Side-chain swaps in a minibinder against GreA

The target was transcription elongation factor GreA from Mycoplasmatota.

Target sequence: MAKKKQLFEITKEGLQKLVDELDQLKDVKRPEVVKQLQEARAQGDLSENADYDSARDAQARMEARIKEIENILENHKIIRVVSSDDKVNIGKTVKIRFVEKDKTAIYRLVGTIEANPALNLISIDSPVGKAILGLEVKETTPVRLENGKSFHVEILEIS

Starting binder sequence: QASDAEIEILRSILQNYEEVTERLEAFIEASGGDDDDRDFLLLKLELVIEDIEELERRLEAALAQ

The predicted pose of the binder on its target:
């Protein structure tokens, strides 16, 4: 069976941000890192050159990031944000209430590659994301965790 | 390779999630332990842990390919 291709789901804005980052990495950061490596080598062909090691590490992380972005650009699916729709969808910012705790949170639903819980960017594949997808304001839905716990969330706002 | 890049992306995402668990655990420990905010932090931690487990399953599947 041929291996199923995984397409990275990303918004148009998310894709443009990656294109801009790629341009910055290639046009600005890469030359800077090359220069840093050259300067560190000139100072310290010495056995314990921390500046050289740091520059090597920075180069490796930068090249890995470039590769990640290029792969996303080649293997992505644009997910359109439907602003005229009152339903929860990818790209929307949603205010929800955790019913049992009577607490609110604001999340933006994104594709898996954009997920960042520190920024309240949750994947549509997360337990909350899956549960609220397609709902309208005032709707309540259960959220089930794999550990057997469940709770309810209510949609307060969609924007 | 698409497979190698997917692995790297998943590892990067997992690192972000693990950093959030560390922050949540620190806030929970600092909260003293018996207020509504602590209970909500615990729920948030459970949600993040659930996401980590799913991401780890995806990473394991990608590595097996």
């Amino acid at each position: 069976m041929a291996k199923k291709k995984q397409l990275f789901e990303i918004t148009k804005e998310g894709l443009q941000k990656l294109v801009d980052e790629l341009d910055q990495l290639k046009d600005v950061k890469r030359p800077e890192v090359v220069k840093q490596l050259q300067e560190a080598r000139a100072q310290g062909d010495l056995s314990e050159n921390a500046d050289y090691d740091s520059a090597r590490d920075a180069q490796a992380r930068m090249e890995a990031r470039i590769k990640e972005i290029e792969n996303i650009l080649e293997n992505h699916k644009i997910i359109r944000v439907v602003s005229s729709d009152d339903k929860v969808n990818i790209g929307k910012t949603v205010k929800i209430r955790f019913v049992e705790k009577d607490k609110t949170a604001i999340y933006r639903l994104v594709g898996t590659i954009e997920a960042n819980p520190a920024l309240n960017l949750i994947s549509i594949d997360s337990p909350v994301g899956k549960a609220i997808l397609g709902l309208e304001v005032k709707e309540t839905t259960p959220v089930r965790l794999e550990n057997g716990k469940s709770f309810h969330v209510e949609i307060l706002e969609i924007s | 390779q698409a497979s190698d890049a997917e692995i790297e992306i998943l590892r990067s995402i997992l690192q972000n999630y693990e950093e959030v668990t560390e922050r949540l655990e620190a806030f929970i420990e600092a909260s003293g332990g018996d207020d509504d905010d602590r209970d909500f932090l615990l729920l948030k931690l459970e949600l993040v842990i659930e996401d980590i487990e799913e991401l780890e399953r995806r990473l394991e599947a990608a590595l097996a390919q």

All structures and binding effects described here were computed, and none was measured.

The first variant made the swaps E6N/I13R/R57F in the starting binder, and predicted binding declined sharply. Binder Ile13 had rested against target Ile113, Arg57 had formed a salt bridge with target Glu146, and Glu6 had grazed target Phe8. The variant could not be placed reliably on the target. A charge at a hydrophobic contact and a lost ion pair were both plausible causes, and the starting design remained the incumbent.

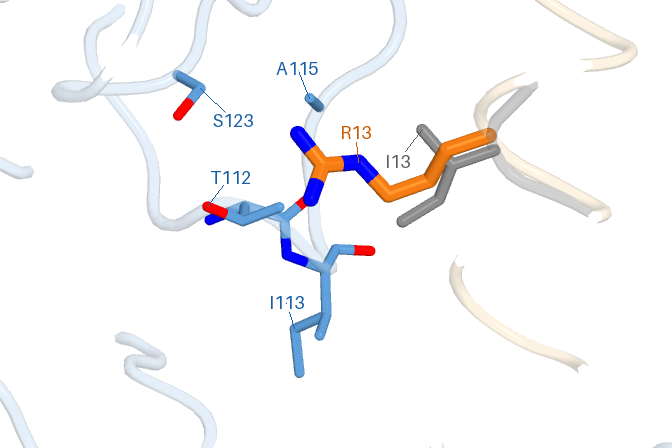
I13R, overlaid on the earlier design's pose near target Thr112, Ile113 and Ala115, with the old side chain gray, the new one orange and target residues blue. In every panel, a dashed line is a polar contact in that particular model; only those that persist from model to model count as bonds in the text.

According to the model, E54I probably raised affinity. Glu54, in the binder's second helix, had sat close to the like charge of target Glu146, whereas isoleucine lightly touched the target loop at Asp125, Ser126 and Pro127. Relief of repulsion was a likely source of the gain, which came despite the loss of binder Arg58's salt bridge to target Asp125. This variant became the incumbent.

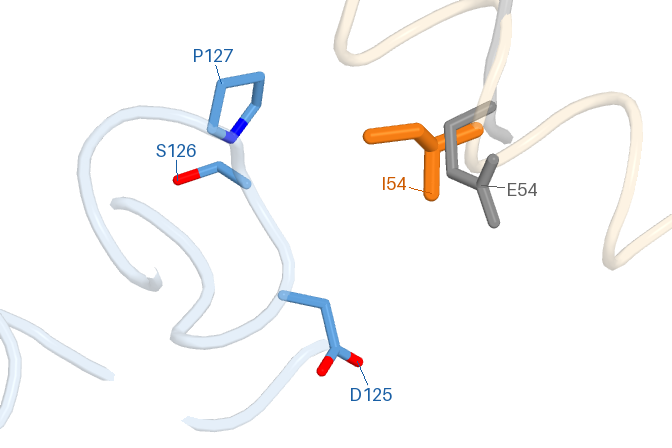
E54I beside target Asp125, Ser126 and Pro127.

F40I likely gave a poorer binder than the incumbent. Binder Phe40 had lain against target Phe98, Lys101 and Lys103, and isoleucine no longer reached Lys101. The broad ring presumably covered this surface better than a smaller branched side chain, and it was retained.

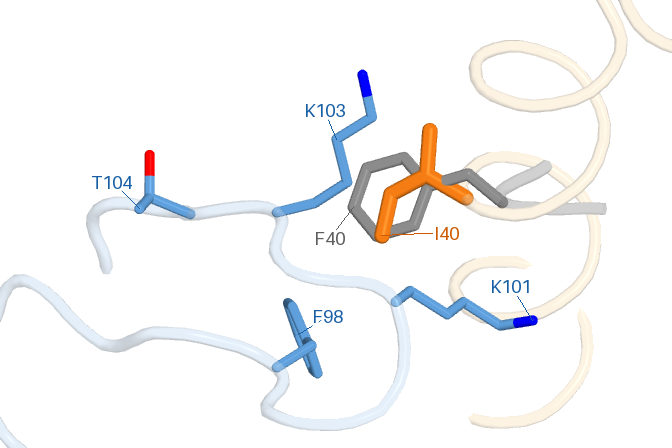
F40I with target Phe98, Lys101 and Lys103.

Predicted affinity after A5V/E6Q/E50P/E53D was far lower. Binder Glu50 had hydrogen-bonded to the target backbone at Glu146 and Asn147. Proline lost these bonds, met target Pro127 instead, and may also have distorted the second helix. Binder residue 5 shifted from target Asn71 to Glu68, Gln6 kept only target Phe8, and Asp53 had no stable partner. Proline was the leading suspect, and none of the swaps was kept.

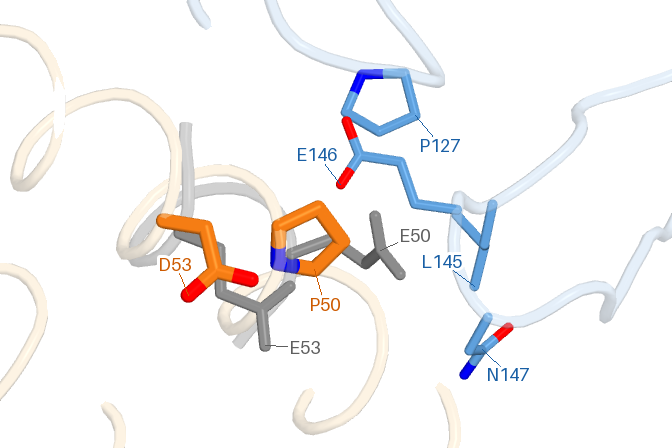
E50P/E53D near target Pro127, Leu145, Glu146 and Asn147.

The binder next received E6K/I9P/Y17F/R58I, and modelled binding declined. Ile9 in the first helix had nestled against target Phe8, Ile72 and Ile113, while proline only brushed target Glu68. Lys6 lost contact, but Phe17 preserved the packing on target Ala115 and Pro117, and Ile58 stayed beside target Thr112. New contacts from binder Ser12 and Ile13 to target Glu68 apparently did not offset the lost hydrophobic anchor. The incumbent stood.

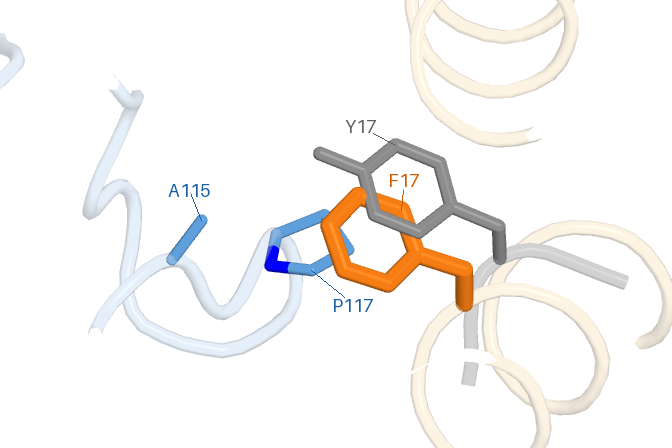
Y17F against target Ala115 and Pro117.

D51M probably left predicted affinity unaltered. Binder Asp51 had skimmed target Ser126 and Pro127, and methionine settled more firmly against Ser126. Other contacts were traded, including the loss of binder Glu50's hydrogen bond to the backbone of target Asn147. Gains and losses may have cancelled, and the swap was not adopted.

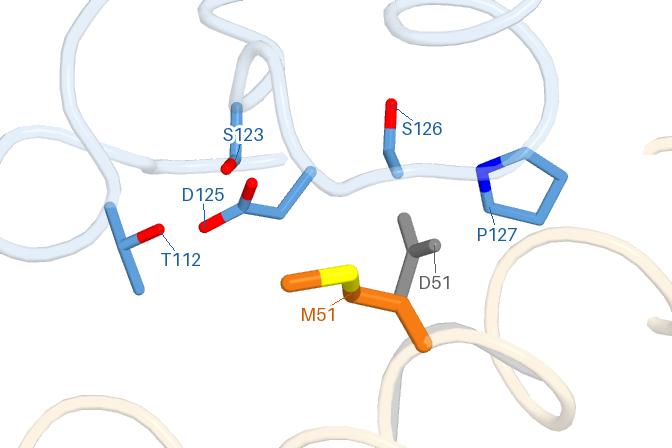
D51M near target Asp125, Ser126 and Pro127.

R23F/L47E/L55K was likely a far poorer binder than the incumbent, and was dropped. Binder Leu47 had occupied a hydrophobic patch formed by target Phe98, Val128, Leu145 and Phe151, while Arg23 and Leu55 had been marginal contacts. No dependable binding arrangement emerged. The cost of burying a carboxylate in that patch was the most plausible explanation, although L47E was not tested alone.

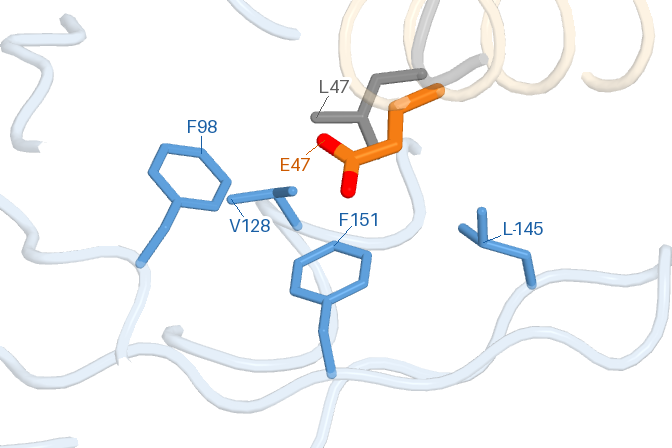
L47E, overlaid on the earlier design's pose, among target Phe98, Val128, Leu145 and Phe151.

Computed affinity following E8R/I9L/D39S/E53Q was essentially unchanged. Binder Leu9 met the same target residues as isoleucine had, Phe8, Ile72 and Ile113, suggesting that either aliphatic side chain suited the site. Arg8 and Gln53 removed like-charge pairings with target Glu68 and Glu146, respectively, and Ser39 hydrogen-bonded to target Lys101. These seemingly favorable changes brought no net gain and were not carried forward.

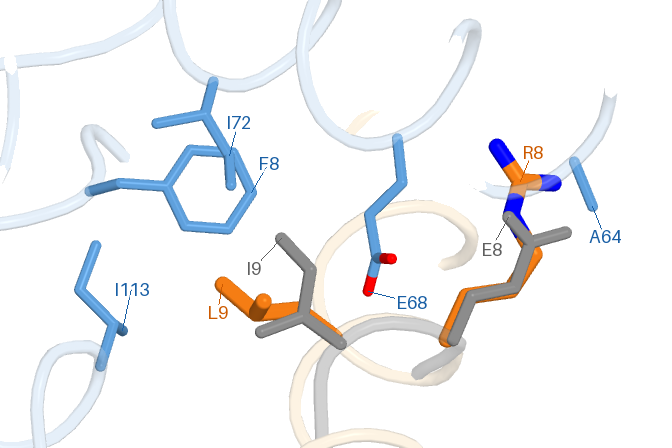
I9L/E8R with target Phe8, Glu68, Ile72 and Ile113.

The single swap D36S produced no appreciable change in predicted binding. Aspartate and serine both made only glancing contact with target Lys103, so the charge at this peripheral binder position seemed to matter little. Asp36 stayed.

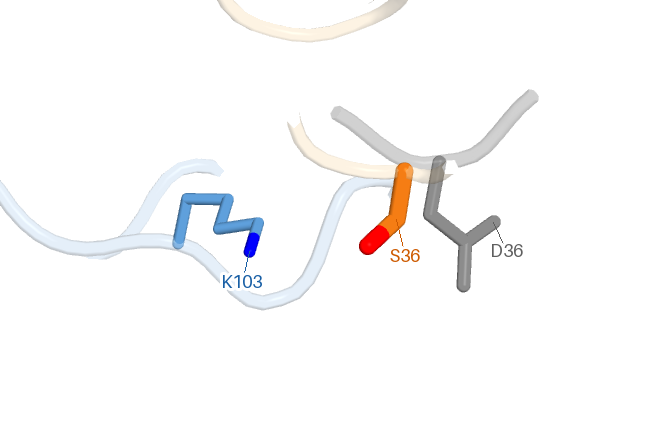
D36S beside target Lys103.

In the model, R23E/D39E/R58K probably did not alter affinity. Binder Glu39 added a salt bridge to target Lys101, Lys58 formed one with target Asp125, and residue 23 lost its faint contact with target Ala118. Exposed ion pairs often yield little because water competes for them, which may have applied here. The incumbent was retained.

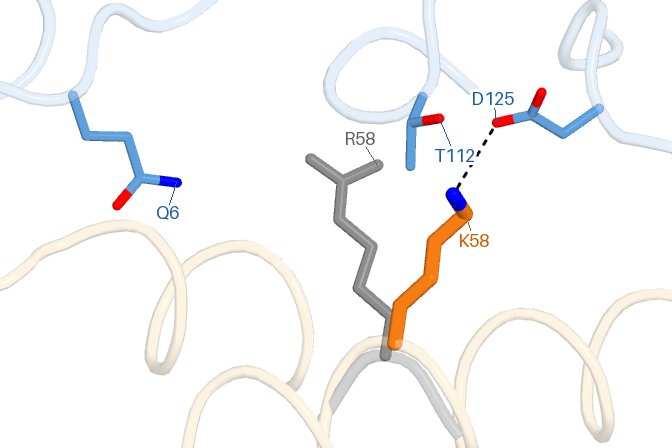
R58K near target Thr112 and Asp125.

E53A was likely on par with the incumbent and was not kept. Binder Glu53 had been near the like charge of target Glu146, and alanine made no lasting contact. Removing an acid near Glu146 was therefore not sufficient by itself. The earlier gain at position 54 may have depended on that site's placement or on isoleucine's added contacts.

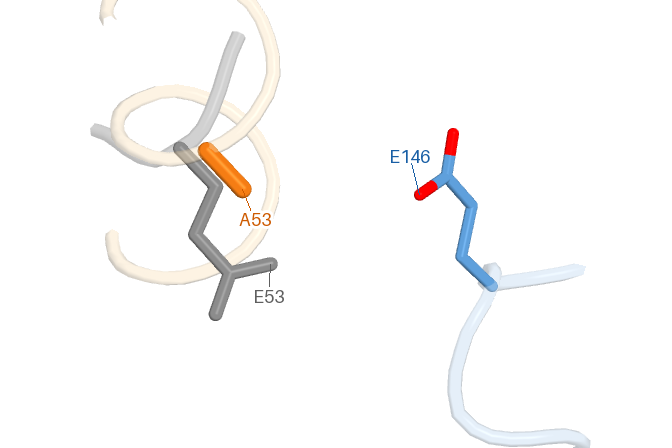
E53A near target Glu146.

Predicted affinity after L43E was far lower. Binder Leu43 had been seated against target Phe98, Lys101 and Phe151, and with glutamate the model found no convincing bound structure. This swap was made alone, giving the clearest evidence that the aromatic patch disfavored an acidic side chain, even with a target lysine nearby. Leucine was retained.

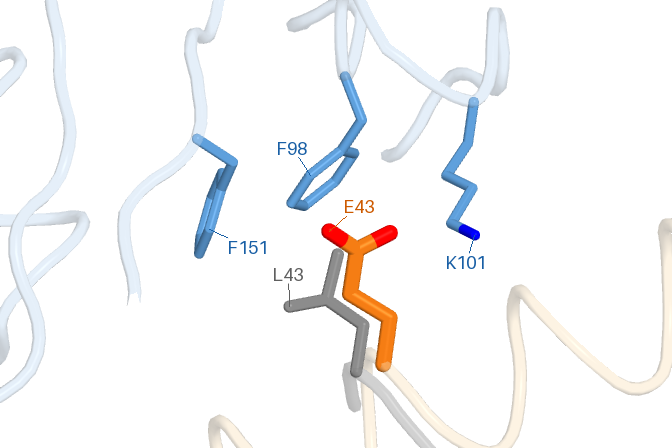
L43E with target Phe98, Lys101 and Phe151.

The swaps Q1S/E8S/E50S were then introduced, and predicted binding improved. Binder Ser8 replaced a like-charge pairing with a hydrogen bond to target Glu68. Ser50 shed the repulsion from target Glu146 while keeping a hydrogen bond to its backbone and contact with target Leu145, though the bond to Asn147 was lost. Ser1 grazed target Asn71, and binder Ile54 gained contact with Glu146. Small neutral donors plausibly suited these acidic sites, but no swap could be credited individually. This variant became the incumbent.

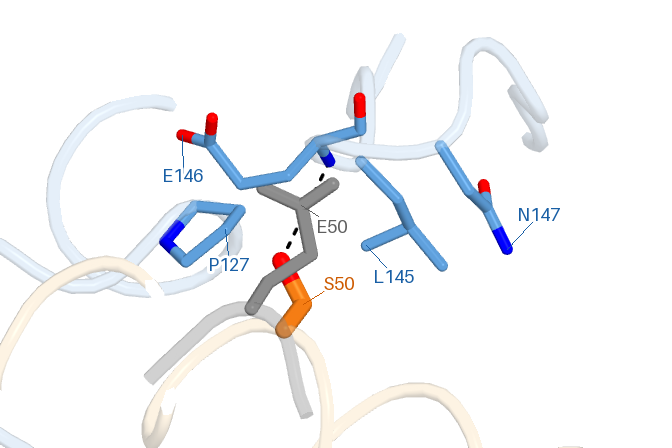
E50S near target Leu145, Glu146 and Asn147.

R11K/S12R/E46G probably left modelled affinity where it was. Binder Arg12 gained a salt bridge to target Glu68 but also approached the positive charge of target Arg65. Gly46 gave up the salt bridge that glutamate had made with target Lys149, and residue 11 stayed off the interface. One ion pair may simply have replaced another, and the swaps were set aside.

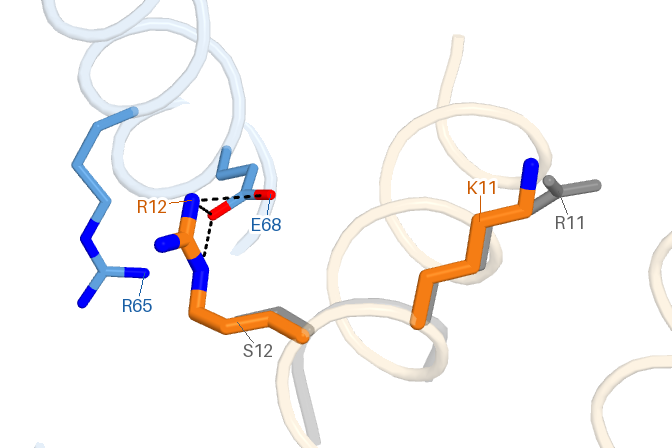
S12R/R11K near target Arg65 and Glu68.

E6R was likely a match for the incumbent. Binder Glu6 had touched target Phe8, and arginine kept that contact while reaching target Gln6. The position appeared indifferent to the sign of its charge, and glutamate was retained.

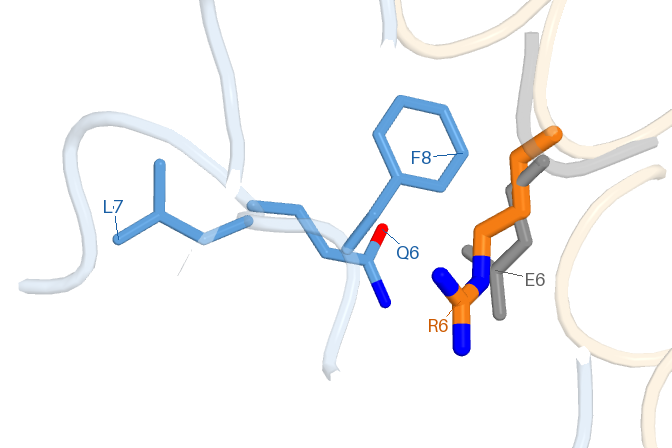
E6R with target Gln6, Leu7 and Phe8.

Computed affinity following S12R/I13L/D51M/R58Y was higher. Binder Arg12 paired with target Glu68, residue 13 moved from target Ile113 to Thr112, and Met51 leaned on target Ser126. Residue 58 exchanged arginine's contacts with target Thr112 and Asp125 for tyrosine's packing against target Lys3 and hydrogen bond to Asp125. S12R and D51M had each appeared in neutral variants, which pointed tentatively to Leu13, Tyr58 or the combination. All four swaps entered the new incumbent.

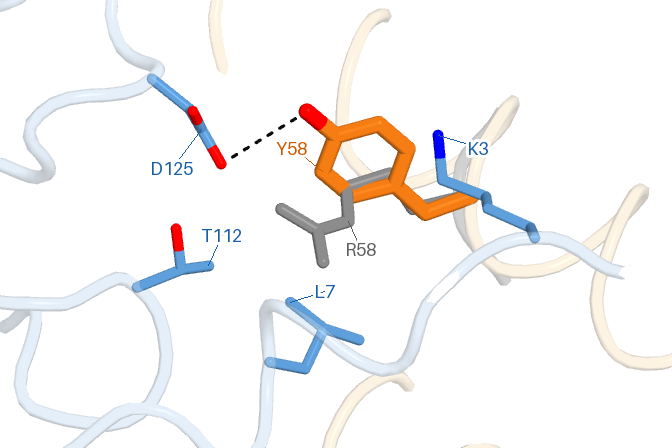
R58Y among target Lys3, Thr112 and Asp125.

The binder was then given L10W/D36W/S50F, and predicted binding declined. Phe50 still touched target Glu146 but lost serine's hydrogen bond to its backbone and the contact with target Leu145. Trp10 met target Ile113 instead of Leu7, while binder Ile9 lost its own contact with Ile113. Trp36 lay against target Lys103. The bulky rings may have displaced better interactions, and the variant was discarded.

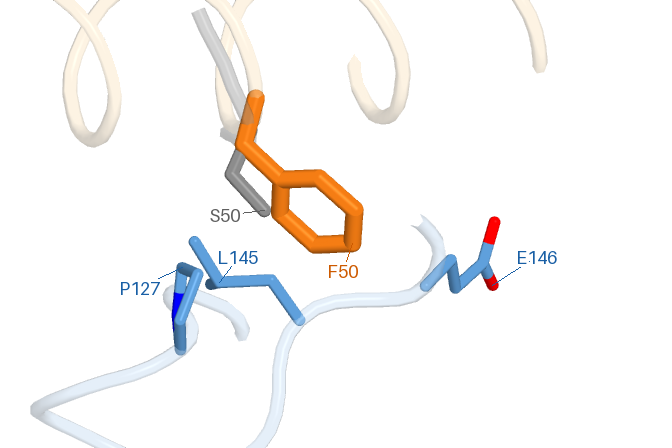
S50F near target Pro127, Leu145 and Glu146.

By the model's estimate, E6R/S8L/L47I/R57Q probably did not change affinity. Binder Ile47 retained leucine's contacts with target Phe98, Val128 and Phe151, consistent with a site that needed hydrophobicity more than an exact shape. Gln57 lost the salt bridge to target Glu146 without evident net cost, Leu8 made no persistent contact, and Arg6 stayed against target Phe8. The incumbent was kept.

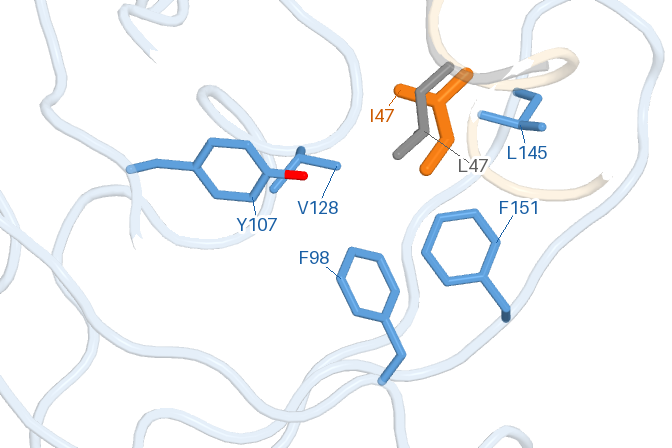
L47I with target Phe98, Val128 and Phe151.

A2V was likely level with the incumbent. Binder Ala2 had lightly touched target Phe8 and Asn75, and valine made closer contact with target Gln6 and Asn75. The extra packing at the tip of the helix apparently added little, and the swap was not adopted.

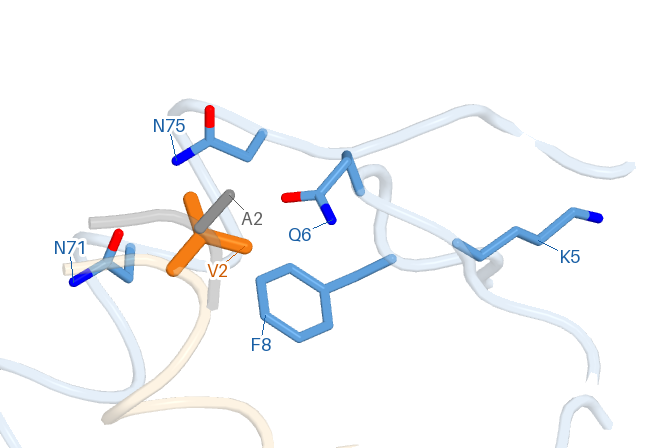
A2V near target Gln6, Phe8 and Asn75.

The best design overall carried Q1S/E8S/S12R/I13L/E50S/D51M/E54I/R58Y. It was predicted to bind far better than the starting design, with a confidently modelled interface.

Final binder sequence: SASDAEISILRRLLQNYEEVTERLEAFIEASGGDDDDRDFLLLKLELVISMIEILERYLEAALAQ

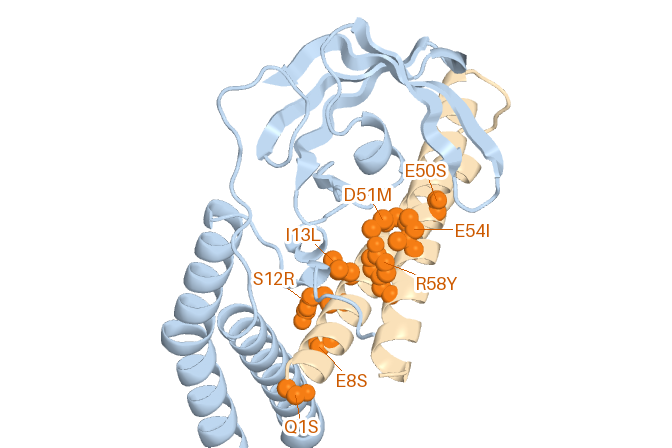
The final complex, with the target pale blue, the binder pale orange and side chains that differ from the start shown as orange spheres.

Taken together, the predictions favored hydrophobic anchors on both binder helices. On the second helix, Phe40, Leu43 and leucine or isoleucine at 47 covered the target patch around Phe98, Val128 and Phe151. On the first, isoleucine or leucine at 9 met target Phe8, Ile72 and Ile113, with an aliphatic residue at 13 beside target Thr112 or Ile113. Binder Tyr17 and Val20 covered the target loop around Pro117, although their contribution was not isolated.

Near target Glu146 and Asp125, the predictions favored neutral binder side chains: isoleucine at 54 and, within combined swaps, serine at 50 and tyrosine at 58 as hydrogen-bond donors. Binder Ser8 and Arg12, facing target Glu68, also came from improved combinations. Variants that mainly altered peripheral salt bridges made little difference. The predictions argued against an acid at binder position 43 and against replacing Phe40 with isoleucine. Less directly, they disfavored charges at 13 or 47, proline within either helix, and bulky rings that displaced the hydrogen bond at 50 or crowded position 9.